# Design review: a nanobody against archaeal 50S ribosomal protein L20

Target, archaeal 50S ribosomal protein L20: MPSKSEPRKWARVAPGKLYGWHKDMPQAKRWTLISRAVKRDSYATIVRRLNQLRNLTKDRGTKAIAAKDMAYLKKKFKK

Starting nanobody, numbered sequentially along its chain: QVQLQESGGGLVQAGGSLRLSCAASGSIDEILQTDWDRQAPGKQRELVATIAANGDIRYADSVKGRFTISRDNAKNTVYLQMNSLKPEDTAVYYCNALIRLRSGDFGHYWGQGTQVTVSS

Folding the sequences together gives this model.
């Protein structure tokens, strides 16, 4: 959403936590971690943080795993 | 956990140049995005330039062609080269950065600002 002082040309990135999530964690551990994070902060918040990382990082592995984990969260939590 | 330190501000004649630096130190995994903002007296803070880890760069229309944002990854430092300065560029310039910490969390950090004054 645009603010009074910040046009919608590019979004400001909110600070936040991914609770130690890393591309190199085993999938089961990553999925448990982010499912708990969704319950703490919300689906919308955690997906936004993963998508932010996916978009901004230069690391192709992180991009791929973030996208996979976002798809997992969508299947698990989105109606 | 992370500190940003700005430098390079000062007084310069119109048409001159300045180079601002924003050095980051601390528990950094990756600097995902660094922005330069500015705020002139009586005006709203505005975004001037941004650089992302993926290489994306954007400028405000008012500075395109005159300002160049760049990064030295070895020094964790982002620069703003400001050429063809105008009195309208007079402002406090702030750097801020989104940083992936070694813990895996994000932190968003701000410098204290550096004054740029362009005299006619």
């Amino acid at each position: 959403m645009p603010s009074k002082s910040e046009p919608r040309k590019w979004a400001r990135v909110a600070p936040g936590k991914l609770y130690g999530w890393h591309k190199d964690m085993p999938q089961a551990k990553r999925w448990t971690l982010i499912s708990r994070a969704v319950k703490r902060d919300s689906y919308a918040t955690i997906v936004r943080r993963l998508n932010q990382l996916r978009n901004l990082t230069k690391d192709r592995g992180t991009k791929a795993i973030a996208a996979k984990d976002m798809a997992y969260l969508k299947k698990k939590f989105k109606k | 956990q992370v500190q940003l330190q700005e430098s390079g501000g000062g007084l310069v004649q119109a048409g001159g140049s300045l180079r601002l630096s924003c050095a980051a130190s601390g528990s950094i995994d990756e600097i995902l995005q660094t922005d330069w903002d500015r705020q002139a007296p009586g005006k709203q803070r505005e975004l001037v330039a941004t650089i992302a880890a993926n290489g994306d760069i954007r400028y405000a229309d008012s500075v395109k062609g005159r300002f160049t944002i760049s990064r030295d990854n070895a020094k964790n430092t982002v620069y703003l080269q400001m050429n063809s300065l105008k009195p309208e560029d007079t402002a406090v310039y702030y750097c801020n950065a989104l940083i992936r910490l070694r813990s895996g969390d994000f932190g968003h950090y701000w410098g204290q600002g550096t004054q740029v004054t362009v005299s006619s």

Every structure and outcome here comes from computation, not from laboratory measurement.

## CDR1 position 32 and CDR3 position 105

Round 1 makes the mutation L32E in the binder's CDR1, and the predicted interaction loses much of its strength against the starting design, the first incumbent. Binder L32 rests against target L53, L56 and T57, a largely nonpolar patch at the end of a helix. The variant cannot be placed reliably, so its contacts are unknown. A likely cause is the cost of stripping water from a carboxylate beside two leucines.

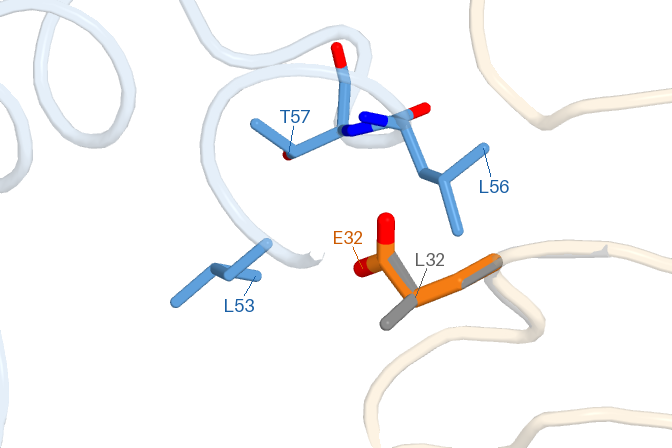
L32E is laid onto the incumbent's pose beside target L53, L56 and T57, with the old side chain gray, the new one orange and target residues blue. Each close-up shows one of several predicted models, with close polar atoms joined by dashes; a bond that most other predictions lack is treated as absent in the text.

Round 2 computes D105L against the incumbent, and the outcome is negative for predicted binding. Binder D105, in CDR3, lies against target K17 and hydrogen bonds to the backbone of target L18 and Y19. A leucine side chain cannot accept those bonds, which may explain the loss, though there is no dependable pose to inspect.

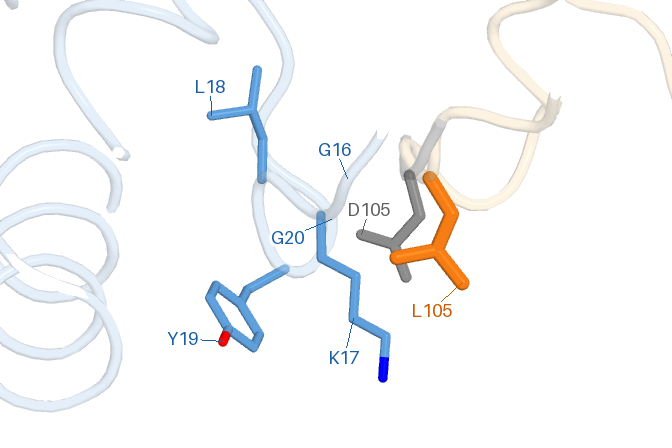
D105L is shown with the target loop from G16 to G20.

Round 3 combines L32R and D105Q, and predicted affinity decreases sharply. The variant's position on the target is uncertain. One mutation brings a charge to the nonpolar patch and the other removes a charge from beside the target loop, so either or both could be responsible.

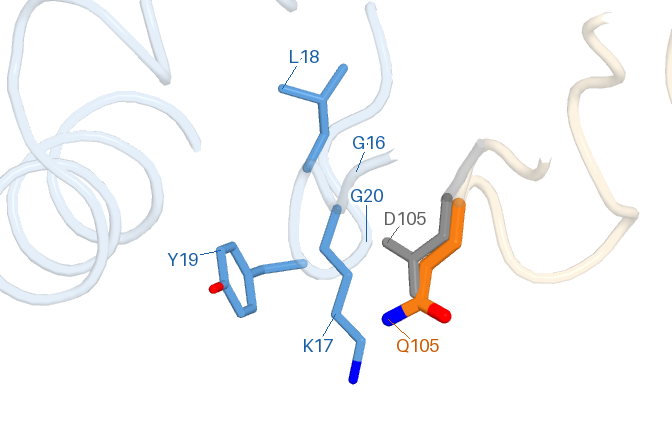
D105Q is overlaid on the incumbent's pose near target K17, L18 and Y19.

## CDR1 and CDR2 around target L56

Round 4 pairs L32N with Y59G, and the computed verdict is detrimental. Binder Y59, in CDR2, only grazes target W10, whereas L32 meets three target residues. A small polar amide probably replaces leucine poorly, and glycine may loosen CDR2. The variant has no trustworthy pose, and the two effects cannot be separated.

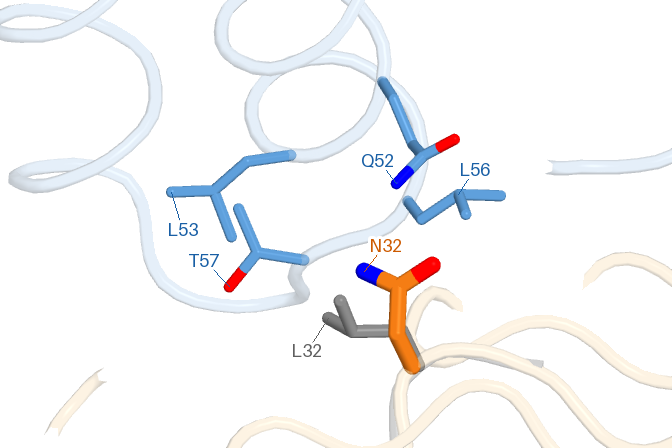
L32N is overlaid on the incumbent's pose with target Q52, L53, L56 and T57.

Round 5 introduces L32F and N54R, which together strongly destabilize the modelled complex. Binder N54, in CDR2, hydrogen bonds to the backbone of target N55, leans on target L56 and shares a backbone-to-backbone bond with it. Both replacements are larger and could crowd the end of the helix, but no clear placement emerges to confirm this.

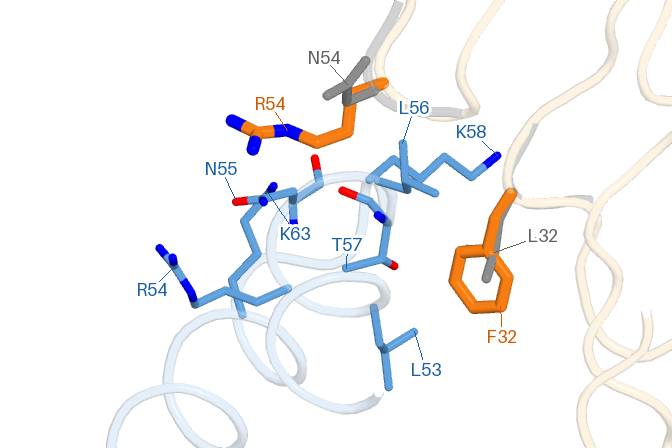
N54R and L32F are overlaid on the incumbent's pose near target L53, N55, L56 and T57.

Round 6 tries N54S, and the predicted interaction loses strength against the incumbent. Serine keeps the backbone bond with target L56, which needs no particular side chain, but loses the packing there and the bond to target N55, presumably for lack of reach. The pose shifts, and binder D35, R58 and L98 lose contacts with target R12, W10 and V13, respectively.

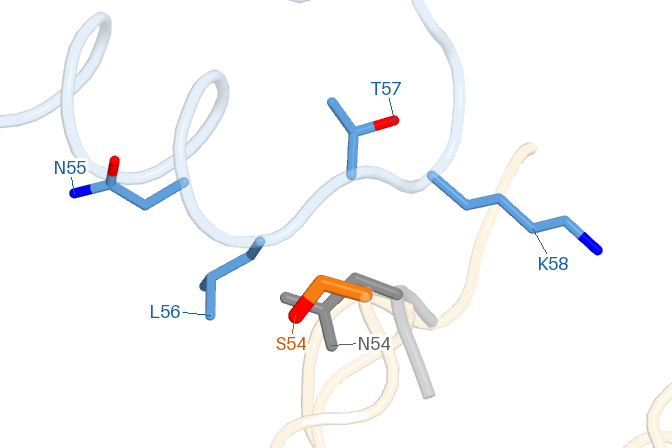
N54S is shown with target N55, L56, T57 and K58.

Round 7 compares L32P with the incumbent, and the result is strongly negative for predicted binding. The variant finds no convincing pose. Proline probably cannot cover target L53, L56 and T57 as leucine does, and its ring may also distort the CDR1 backbone.

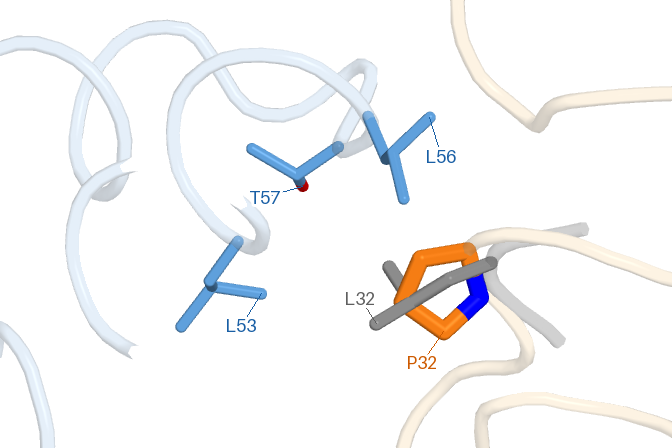
L32P is shown with target L53, L56 and T57.

## CDR3 between the target's loop and helix

Round 8 makes N96S and L98F in CDR3, and predicted affinity increases. Binder L98 touches target V13 and Q52, while F98 keeps both and adds A14 and L56, spanning loop and helix more fully. Binder N96 only brushes target R12, and S96 has no consistent contact. The aromatic ring is therefore the likelier contributor, though neither mutation is tested alone.

Elsewhere, binder D105 gains a salt bridge with target K17, binder D35 and D37 lose theirs with target R12, and binder F106 stops packing against target G16. Both mutations carry forward in the new incumbent.

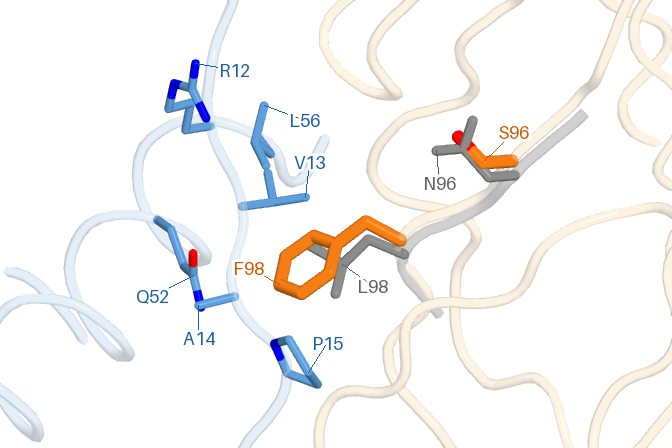
L98F and N96S are shown with target R12, V13, A14, P15, Q52 and L56.

Round 9 evaluates R100Y, and the computed verdict is beneficial. Binder R100 hydrogen bonds to the backbone of target W21 and touches L53. Tyrosine retains target L53, lies against H22 and K23, and bonds to the K23 backbone instead. Its ring plausibly offers a better packing surface while still supplying a polar group.

The pose shifts, and binder D29 gains a hydrogen bond to target H22 but nears the like-charged D24. Binder D105 loses its salt bridge to target K17 and its bond to Y19. R100Y joins the incumbent.

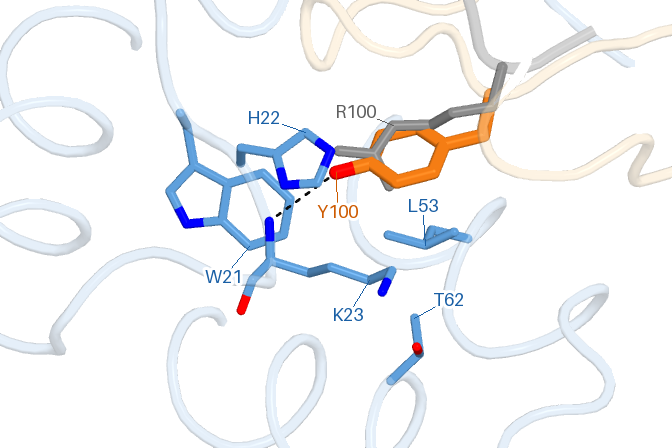
R100Y is shown with target W21, H22, K23 and L53.

## CDR1 against target L53, L56 and T57

Round 10 tests L32R alone, and it greatly destabilizes the modelled complex. No reliable pose replaces leucine's fit against the nonpolar patch. Together with round 1, this suggests that the site accommodates neither sign of charge.

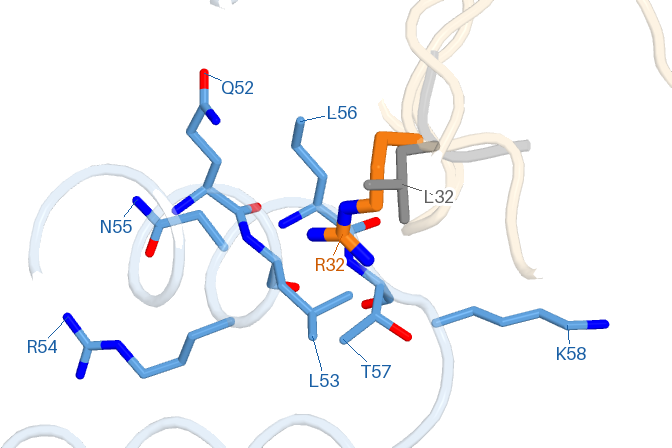
L32R is overlaid on the incumbent's pose beside target residues Q52 to K58.

Round 11 makes L32Q, and the predicted interaction is far weaker than the incumbent's. Glutamine keeps only target L56 of leucine's three partners. The pose moves, and binder F98 parts from target Q52 and L56. Binder Q33 now touches target V13, and D35 and D37 regain their salt bridges with target R12, but these gains evidently do not compensate. Even an uncharged polar group seems ill suited to this patch.

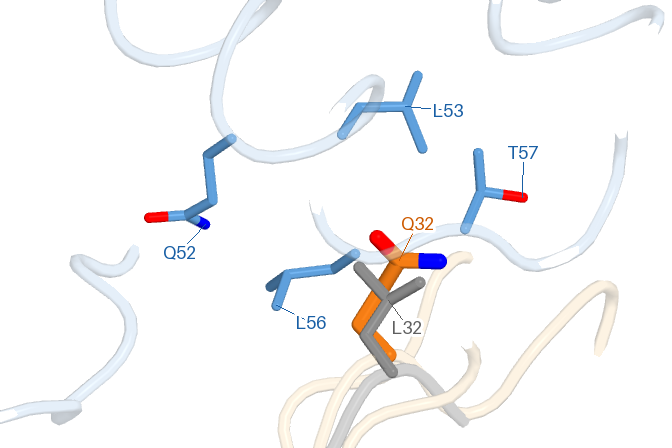
L32Q is shown with target Q52, L53, L56 and T57.

## CDR3 along target V13 to Y19

Round 12 computes F106L against the incumbent, and the outcome is positive for predicted binding. Binder F106 contacts target P15, L18, R49 and L53. Leucine keeps P15, R49 and the backbone-to-backbone bond with target G16, but gives up L18 and L53. The contacts do not explain the gain. F106L carries forward.

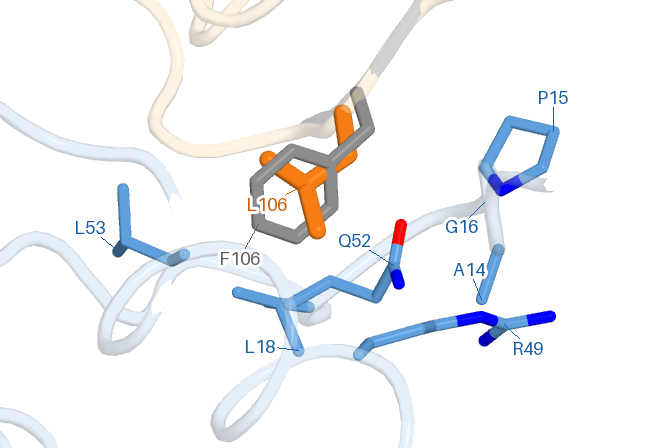
F106L is shown with target P15, G16, L18, R49 and L53.

Round 13 combines D56W in CDR2 with F98W, and predicted affinity falls steeply. Binder D56 has no regular partner, and W56 merely skims target N55 and L56. Binder W98 retains target A14 and P15 but loses phenylalanine's contacts with V13, Q52 and L56.

In the shifted pose, the salt bridges to target R12 return, while binder L32 loses target L56 and binder D105 no longer rests on target K17. Tryptophan may be too large for the space between loop and helix, although D56W could share the blame.

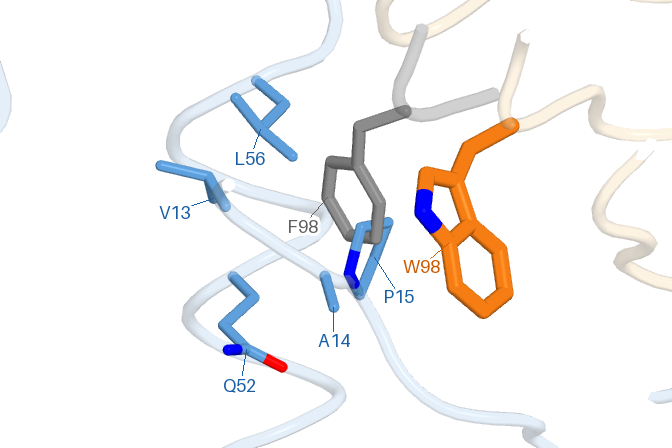
F98W is shown with target V13, A14, P15, Q52 and L56.

Round 14 assesses D105Q alone, and the computed verdict is strongly detrimental. In this incumbent, binder D105 again forms a salt bridge with target K17, besides lying against it and bonding to the L18 backbone. Glutamine keeps only the packing, and binder Q33 and L47 also lose contacts with target A11. With round 2, this points to the carboxylate as the useful feature, since it can engage both a lysine and a backbone amide.

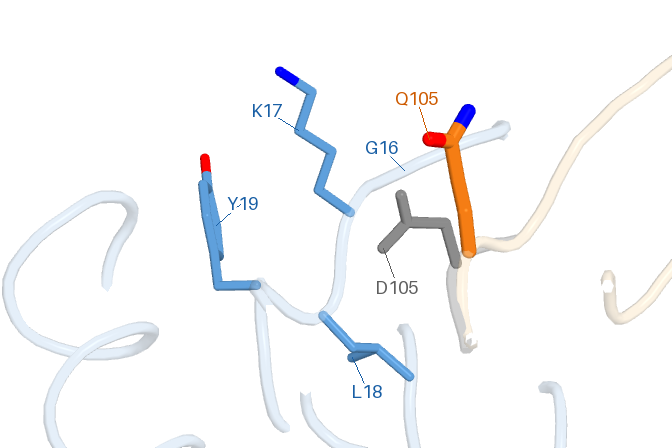
D105Q is shown with target G16, K17, L18 and Y19.

## CDR2 and CDR3 position 98

Round 15 introduces Y59M, which leaves the stability of the modelled complex about unchanged. Binder Y59 has no persistent target contact in this incumbent, and methionine only just reaches target W10. Binder W110 picks up a contact with target R8, without evident benefit. The incumbent keeps Y59.

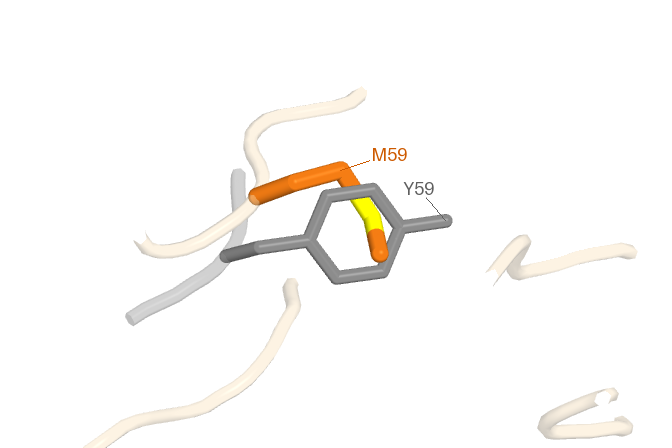
Y59M is shown with no target residue near enough to draw.

Round 16 makes D56L, and the predicted interaction roughly keeps the incumbent's strength. Neither side chain engages the target consistently, which probably explains why removing the charge matters so little. Binder A53 loses its contact with target T57 at no apparent cost. The mutation is not retained.

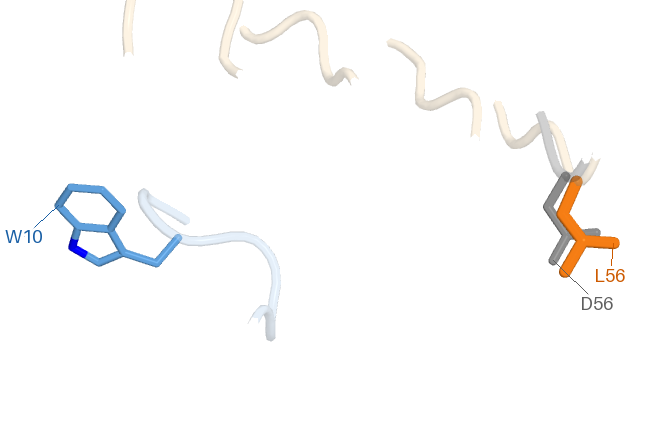
D56L is shown with target W10.

Round 17 compares N54S plus F98L with the incumbent, and the outcome is strongly negative for predicted binding. Binder S54 keeps its packing and backbone bond with target L56 but loses the bond to N55. Binder L98 holds target V13, P15 and Q52 while giving up A14 and L56. Both losses echo rounds 6 and 8, though their separate costs here are unknown.

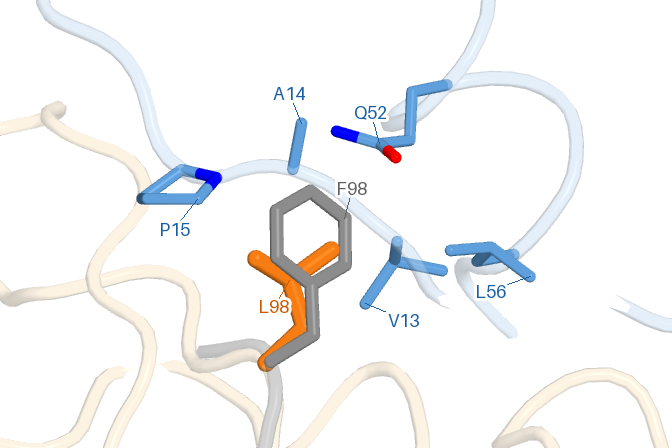
F98L is shown with target V13, A14, P15, Q52 and L56.

## The whole interface

The best design is the incumbent from round 12, carrying N96S, L98F, R100Y and F106L. It is predicted to bind far better than the start, and its interface is modelled with confidence.

Final sequence: QVQLQESGGGLVQAGGSLRLSCAASGSIDEILQTDWDRQAPGKQRELVATIAANGDIRYADSVKGRFTISRDNAKNTVYLQMNSLKPEDTAVYYCSAFIYLRSGDLGHYWGQGTQVTVSS

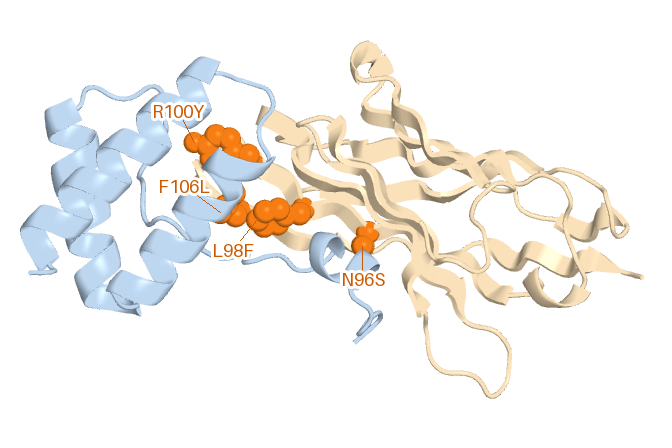
The final complex is shown with the target pale blue, the binder pale orange and the side chains that differ from the start as orange spheres.

The predictions favor a binder that covers target L53 and L56 with well-fitted nonpolar side chains. At binder position 32 that means leucine: charged residues, glutamine and proline all fare much worse, and asparagine and phenylalanine appear only in losing pairs. In CDR3, they favor phenylalanine at 98 to span loop and helix, tyrosine at 100 to reach target W21 and K23, and leucine over phenylalanine at 106. Tryptophan or leucine at 98 looks unfavorable, on evidence from paired mutations only.

Around this core, the predictions favor short polar side chains that bond to the target's backbone: asparagine at binder position 54, and aspartate at 105, which also pairs with target K17. Shortening the first or neutralizing the second is best avoided. Binder positions 56 and 59 tolerate the single mutations tried, and the salt bridges to target R12 appear not to be worth recovering at the expense of packing by L32 and F98.